User: How does this starting nanobody sit on its target, an ArsC family transcriptional regulator from a Clostridiales bacterium?

Target: MSIQLYFHKRNFDTQKAERYFKERRIPYQAMDLKKHRLGQKEVELFIRASSARDILDLEDIKVKSHPVAYTNNTQTIIDYVLENPRLLRTPIIRNGNRVMFGFDEKALESLTTQ

Starting design: QVQLQESGGGLVQAGGSLRLSCAASGFAVSRHTNGWYRQAPGKEREFVAWIFPKGEIAYADSVKGRFTISRDNAKNTVYLQMNSLKPEDTAVYYCARLAQFYGGDEIYWGQGTQVTVSS

Structure prediction before any mutation:
């Protein structure tokens, strides 16, 4: 089990995820996207768990006003995210090839029991 | 030094056409995401069109079929051809370019050009 928690800010759901892991003594690696540069294969993995547009934080006004909001081209979305990870909705919680977004206690239980 | 200068605005009758130009300096339009936004009095600036580096184009629903974005790489200029103009198209039109910085992107704006569509 190799849990990675990706974030670019410690929003409410990121704080809840960190608390969940600490309370249960689940080891995890904090992947601060201000320091950790994403690779093409990481973003592709996130997309496979959902969809290209669904990985974007389209509720955020800065993301809504970004050109990324107006394209359905997967590689264009990947290219923008690689240069600007703040476009991603976070937290992203990864265990190997399994990925989830946000905080959901039932989903986290499922992610961490394999 | 990046600069965007719009031109081609003016007064036009409903049903008429205008072509806006955005002369760019300090960057190559072919390598960047460029677009047009507009702002009517008392309203927020709104999206009109983007042209992406590899040629994909996106339009706001309100202008699809009437407006065409294009670029001329030799002149380093982005265009907005506006046909079948309506009074609700009246606004200041701004040329836009995405400036990409790791961890933060910003939109650079031109000075704007007034388009007024009379009934």
């Amino acid at each position: 089990m190799s849990i990675q928690l990706y974030f670019h800010k410690r929003n409410f759901d990121t704080q809840k995820a960190e608390r969940y892991f600490k309370e249960r003594r689940i080891p995890y690696q904090a992947m601060d996207l201000k320091k950790h540069r994403l690779g093409q294969k990481e973003v592709e993995l996130f997309i496979r768990a959902s969809s290209a547009r669904d990985i974007l934080d389209l509720e955020d006004i800065k993301v809504k006003s970004h050109p990324v909001a107006y394209t359905n081209n997967t590689q264009t979305i990947i290219d923008y995210v690689l240069e600007n990870p703040r476009l991603l909705r976070t937290p992203i919680i990864r265990n190997g090839n399994r990925v989830m977004f946000g905080f959901d206690e039932k989903a986290l239980e499922s992610l961490t029991t394999q | 030094q990046v600069q965007l200068q719009e031109s081609g605005g003016g007064l036009v009758q409903a049903g008429g056409s205008l072509r806006l130009s955005c002369a760019a300096s300090g960057f190559a339009v072919s390598r960047h995401t460029n677009g047009w936004y507009r702002q009517a009095p008392g309203k927020e600036r709104e999206f009109v069109a983007w042209i992406f580096p590899k040629g994909e184009i996106a339009y706001a629903d309100s202008v699809k079929g009437r407006f065409t974005i294009s670029r001329d790489n030799a002149k380093n200029t982005v265009y907005l051809q506006m046909n079948s103009l309506k009074p609700e198209d009246t606004a200041v039109y701004y040329c836009a370019r995405l400036a990409q910085f790791y961890g933060g992107d910003e939109i650079y704006w031109g000075q704007g050009t007034q388009v007024t569509v009379s009934s």

Advisor: With each chain numbered sequentially, not by an antibody scheme, binder Thr33, Phe47, Trp50, Phe52, Ala58, Leu98 and Gln100 cover a helical patch around target Pro67, Tyr70 and Tyr80. Binder residues 102 to 105 in CDR3 reach target His66 and the stretches from Leu33 to Arg37 and Glu83 to Arg86. All structures and outcomes here are model predictions, untested by experiment.

User: What does Leu98→Phe do in the binder's CDR3?

Advisor: It is predicted to be tolerated, without a gain, so the starting design remains the running best. Phenylalanine lies against target His66, Pro67 and Tyr80 just as leucine does, suggesting room for a ring.

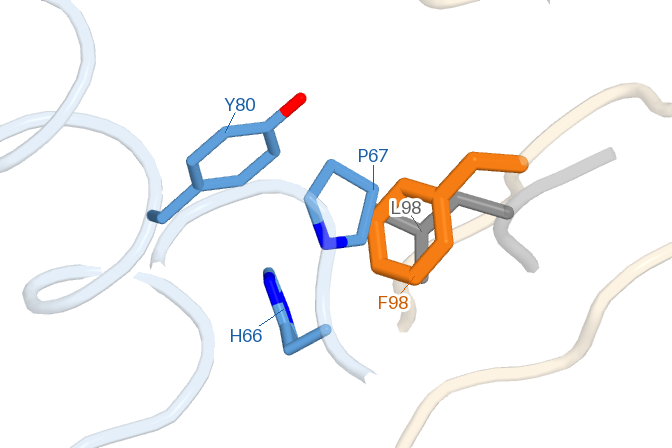
Leu98→Phe is shown with the old side chain gray, the new one orange, and target His66, Pro67 and Tyr80 blue. These views use one predicted model apiece and draw its polar contacts as dashes; only those that persist from model to model count as bonds in the text.

User: What about Ala58→Leu/Gly103→Gln?

Advisor: Computed binding goes down sharply. Originally, Ala58 in CDR2 touches target Tyr70, and the Gly103 backbone hydrogen-bonds to target Glu83 and Arg86. This design cannot be placed reliably, and neither mutation can be blamed alone.

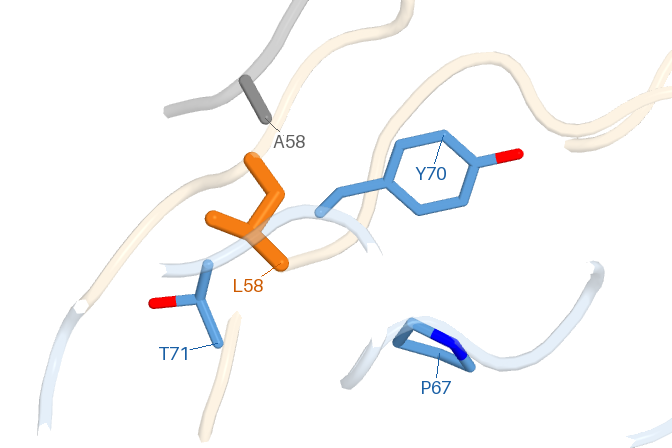
Ala58→Leu is shown beside target Pro67, Tyr70 and Thr71.

User: How does Asp105→Thr fare?

Advisor: It is predicted to impair binding. Aspartate hydrogen-bonds to target His66 and Asn84, whereas threonine keeps the Asn84 bond and only rests against His66. A carboxylate may bridge this polar pair better.

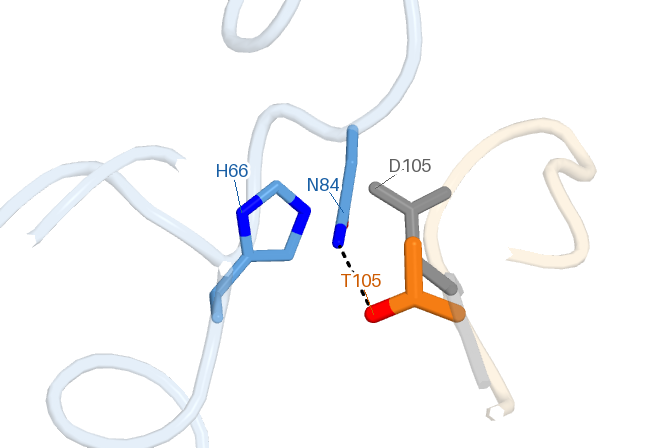
Asp105→Thr appears with target His66 and Asn84.

User: And Glu56→Gln/Tyr102→Ile?

Advisor: The pair is predicted to be very damaging. In the running best, Glu56 in CDR2 hydrogen-bonds to target Thr71. Binder Tyr102 bonds to the backbone of target Leu33 and His36 and lies against Arg37, Glu83 and Pro85. Losing the charge or the ring could matter, but no dependable pose shows which.

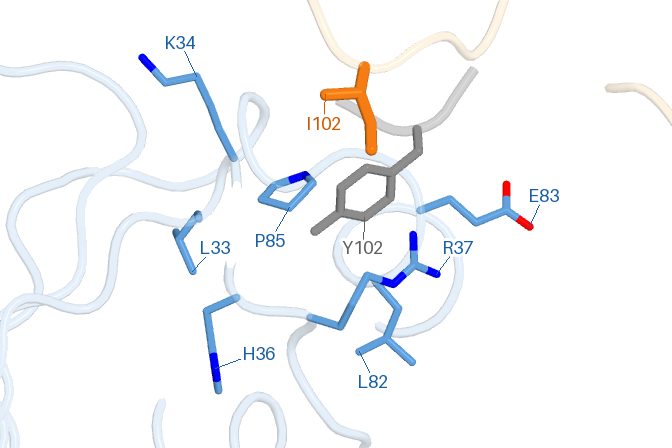
Tyr102→Ile is shown among target Leu33, His36, Arg37 and Pro85.

User: What happens with Asp105→Glu?

Advisor: Predicted binding is reduced. Like threonine, glutamate retains the hydrogen bond to target Asn84 but not to His66, and binder Gly104 also loses its backbone bond to Asn84. Keeping the charge is apparently insufficient on a longer side chain.

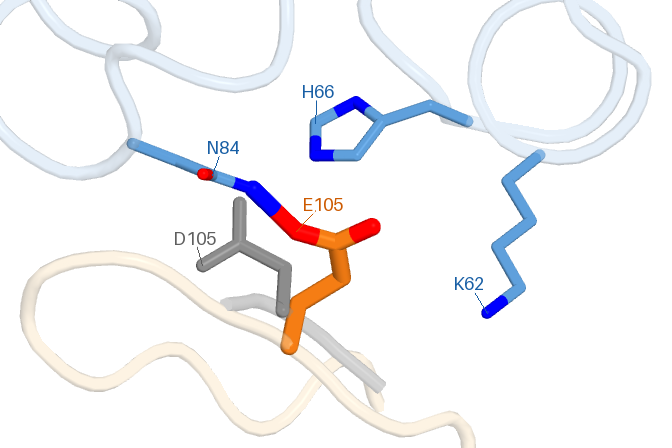
Asp105→Glu appears with target Lys62, His66 and Asn84.

User: What about Glu56→Met/Gly103→Gln?

Advisor: Computed binding goes down steeply, and the placement becomes uncertain. Methionine is ill suited to replace glutamate's hydrogen bond with target Thr71. Both designs containing Gln103 fare badly, but neither isolates it.

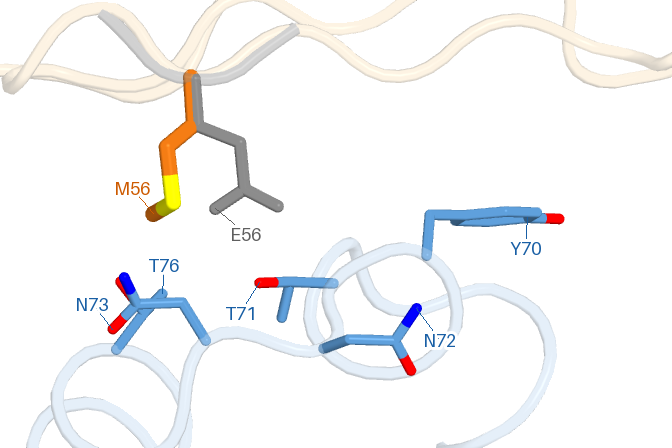
Glu56→Met is laid onto the earlier pose, near target Thr71, Asn73 and Thr76.

User: And Phe52→Ile/Tyr102→Val?

Advisor: These are predicted to impair binding severely. Phe52 in CDR2 normally spans target Pro67, Thr71, Thr76 and Tyr80, while Tyr102 reaches target Arg37 and Pro85. Smaller, branched side chains may cover these surfaces poorly, though there is no trustworthy pose to inspect.

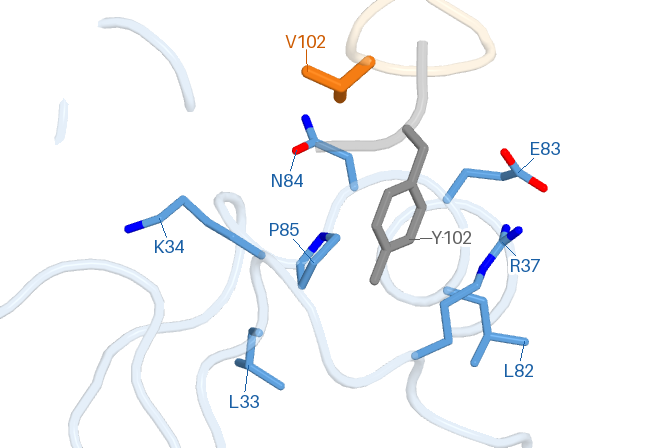
Tyr102→Val is overlaid on the earlier pose beside target Leu33, Arg37 and Pro85.

User: What does Thr33→Met/Trp50→Gln do?

Advisor: Predicted binding is greatly reduced, with no settled pose. Thr33 in CDR1 touches target Pro67 and hydrogen-bonds to Tyr80, while Trp50 in CDR2 covers target Pro67 and Tyr70. Removing a hydroxyl and a broad ring together plausibly undermines this central patch.

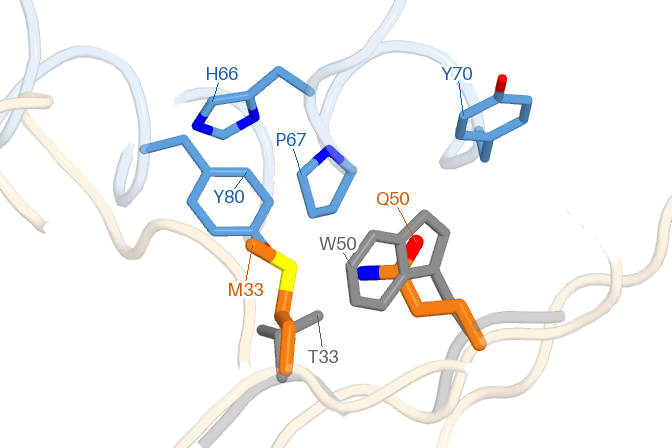
Thr33→Met/Trp50→Gln is laid onto the earlier pose with target His66, Pro67, Tyr70 and Tyr80.

User: How about Tyr102→Phe/Asp105→Ser?

Advisor: Predicted binding is essentially unchanged, and the pair is not carried forward. Phe102 loses tyrosine's hydrogen bonds but nestles against target Lys34, Arg37 and Pro85, suggesting that the ring matters more than the hydroxyl. Ser105 only grazes target His66 and Asn84. New hydrogen bonds from binder Gln100 to target His66 and Glu83 may compensate.

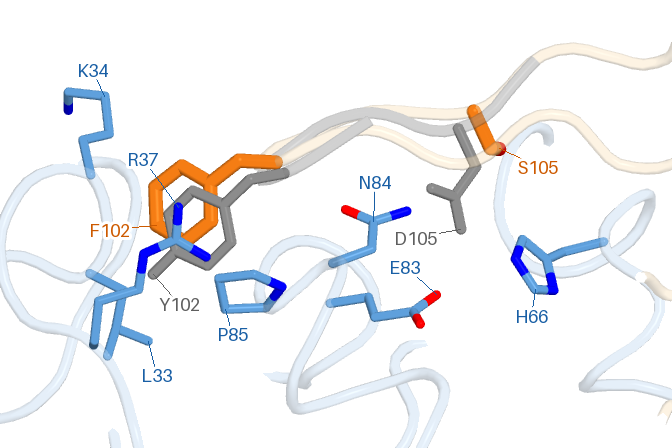
Tyr102→Phe/Asp105→Ser appears with target Lys34, Arg37, His66, Asn84 and Pro85.

User: What is the effect of Gln100→Ser?

Advisor: Computed binding goes down. Glutamine leans on target Tyr80, whereas serine merely brushes Glu83, probably being too short to cover the ring.

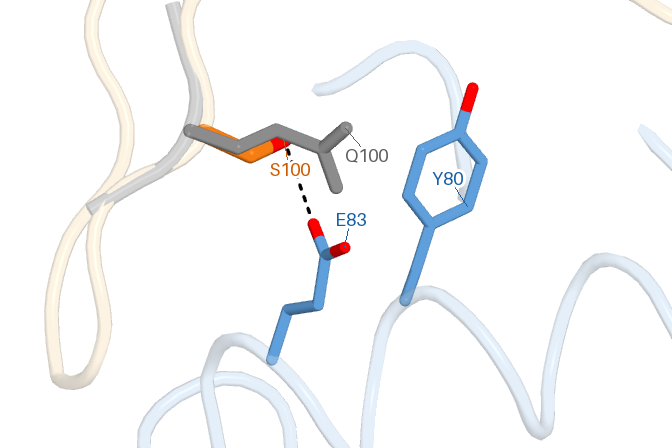
Gln100→Ser is shown with target Tyr80 and Glu83.

User: And Thr33→Leu?

Advisor: It is predicted to be highly damaging, leaving no reliable pose. Leucine cannot reproduce threonine's hydrogen bond to target Tyr80 and may crowd Pro67. A preference for a small polar residue would also fit the earlier methionine design.

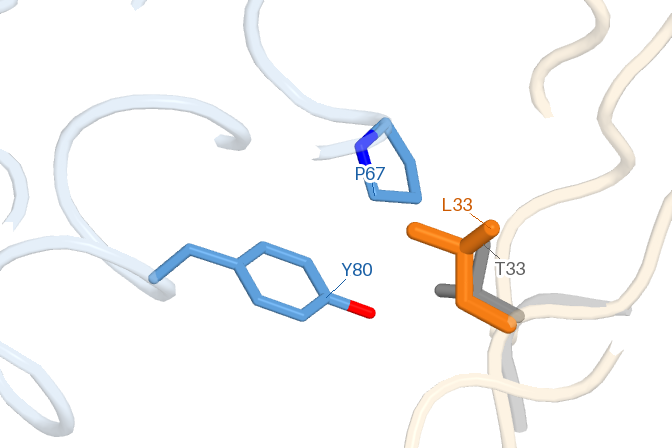
Thr33→Leu appears beside target Pro67 and Tyr80.

User: What about Glu56→Arg?

Advisor: Predicted binding is drastically reduced. A longer, positive side chain replaces the acid bonded to target Thr71, and its contacts cannot be assigned. Together with the glutamine and methionine designs, this suggests that the site prefers glutamate, although only arginine is seen in isolation.

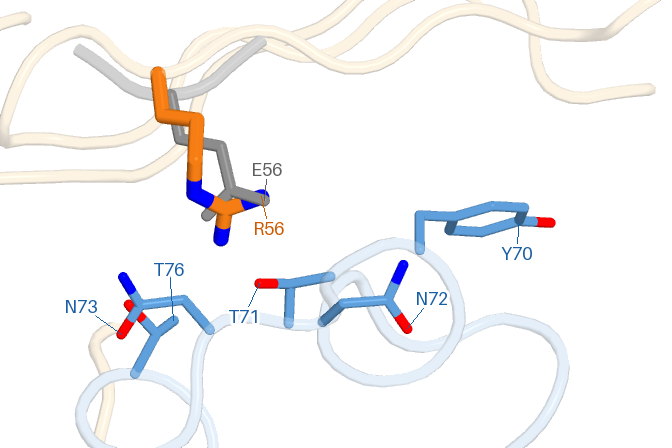
Glu56→Arg is overlaid on the earlier pose near target Thr71, Asn72 and Thr76.

User: How does Gln100→Lys compare with the running best?

Advisor: It is predicted to impair binding. Lysine leaves target Tyr80 for Glu83, bonding to its backbone, while binder Tyr102 loses contact with target Leu33, Arg37 and Glu83. As with serine, uncovering Tyr80 may contribute.

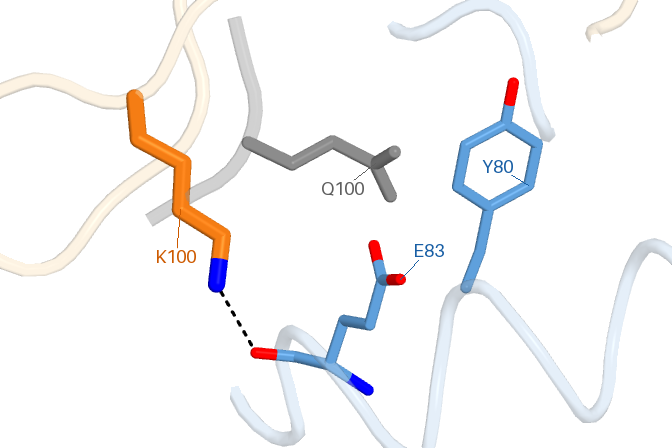
Gln100→Lys is shown with target Tyr80 and Glu83.

User: What does Lys54→Arg do?

Advisor: Computed binding goes up, making this design the running best. Lysine at this CDR2 position has no lasting target contact, but arginine lies against target Gln75 and forms a salt bridge with Asp79. Since both are positive, the reach and breadth of the guanidinium group probably explain the gain.

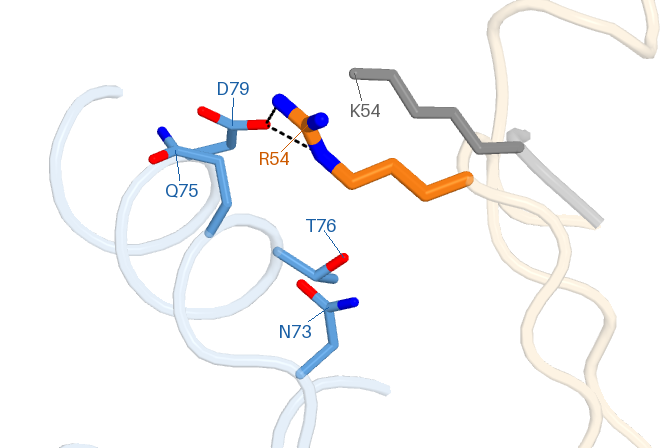
Lys54→Arg appears with target Asn73, Gln75, Thr76 and Asp79.

User: What happens on adding Phe52→Tyr/Gly103→Phe?

Advisor: The pair is predicted to be advantageous and joins Arg54 in the running best. Tyr52 keeps most of phenylalanine's packing and adds a hydrogen bond to the backbone of target Pro67. Where glycine offers only a backbone bond to target Glu83, Phe103 sets a ring against target His8, Leu33, Lys34, Pro85 and Arg86. Either mutation or both could supply the gain, and bulk alone seems unlikely to explain the Gln103 results.

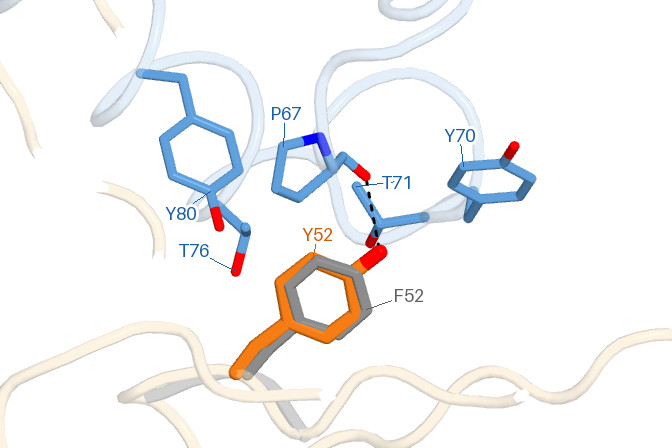
Phe52→Tyr is shown among target Pro67, Thr71, Thr76 and Tyr80.

User: And Pro53→Arg/Leu98→His on that design?

Advisor: Predicted binding is improved, so both enter the running best. Pro53 in CDR2 scarcely reaches target Tyr80, whereas arginine rests on it and forms a salt bridge with Glu83. His98 preserves leucine's contacts with target His66, Pro67 and Tyr80 and adds a hydrogen bond to His66, although binder Asp105 loses its own. Both mutations combine packing with a polar contact, and their contributions cannot be separated.

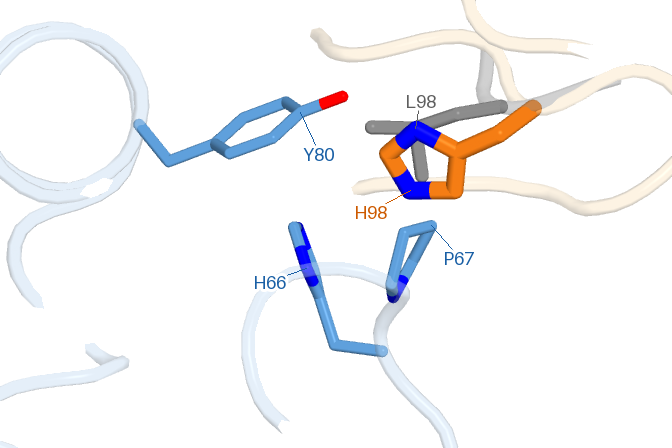
Leu98→His appears beside target His66, Pro67 and Tyr80.

User: What does Gln100→Ser do in this setting?

Advisor: Here it is predicted to be tolerated, though the running best keeps Gln100. Serine gives up contacts with target His66, Tyr80 and Asn84 but hydrogen-bonds to Glu83. That bond, or binder Arg53 now covering Tyr80, may explain why the earlier penalty disappears.

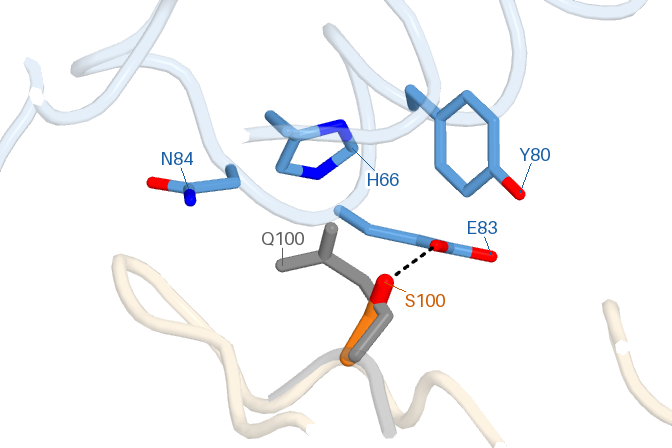
Gln100→Ser is shown with target His66, Tyr80, Glu83 and Asn84.

User: How about Arg53→Lys/Phe103→Gly?

Advisor: Computed binding goes down, so the running best stands. Lys53 holds neither of arginine's contacts with target Tyr80 and Glu83. Gly103 keeps the backbone bond to Glu83 but loses all the ring's packing. At least one of the replaced side chains therefore seems to matter.

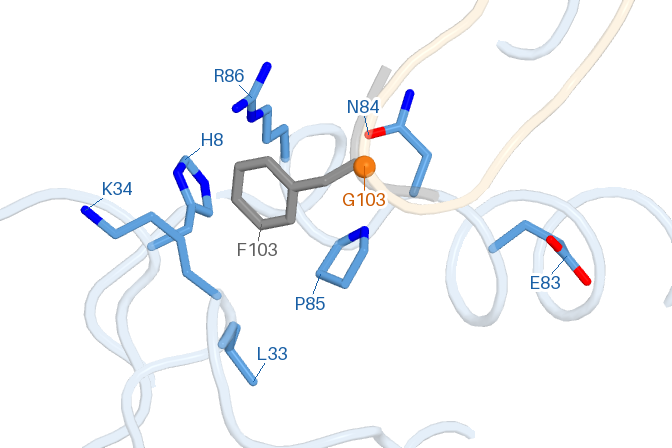
Phe103→Gly appears among target His8, Leu33, Lys34, Pro85 and Arg86.

User: Which design is best overall?

Advisor: It carries Phe52→Tyr/Pro53→Arg/Lys54→Arg/Leu98→His/Gly103→Phe, and its predicted binding is greatly improved over the start.

Final design: QVQLQESGGGLVQAGGSLRLSCAASGFAVSRHTNGWYRQAPGKEREFVAWIYRRGEIAYADSVKGRFTISRDNAKNTVYLQMNSLKPEDTAVYYCARHAQFYFGDEIYWGQGTQVTVSS

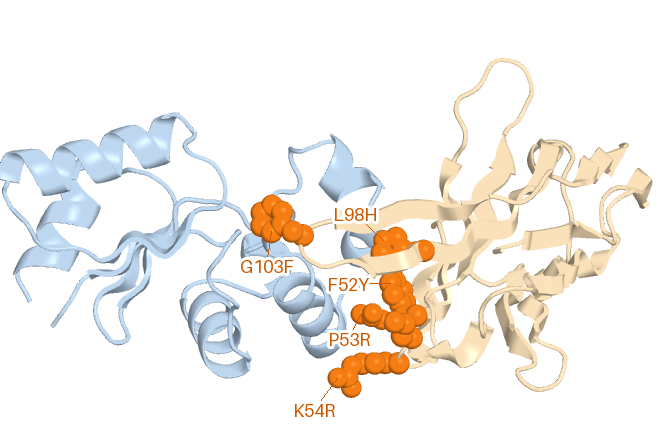
The whole final complex shows the target in pale blue and the binder in pale orange, with side chains that differ from the start as orange spheres.

User: What does this target want from a binder?

Advisor: The predictions favor aromatic cover of target Pro67, Tyr70 and Tyr80, supplied by binder Phe47, Trp50, Tyr52 and His98, with small, polar Thr33 alongside. They favor arginines at binder positions 54 and 53, facing target Asp79 and Glu83, and glutamate at 56, facing target Thr71. In CDR3, they favor rings at 102 and 103 around target Pro85. Of the gains, only that of Arg54 is isolated.

The models argue against leucine at binder position 33, arginine at 56, and threonine or glutamate at 105. Gln100 is the safer choice, since tolerance of serine depends on the setting and lysine lowers predicted binding. On the weaker evidence of paired mutations, the predictions also favor avoiding glutamine at 103 and nonaromatic side chains at 50, 52 and 102.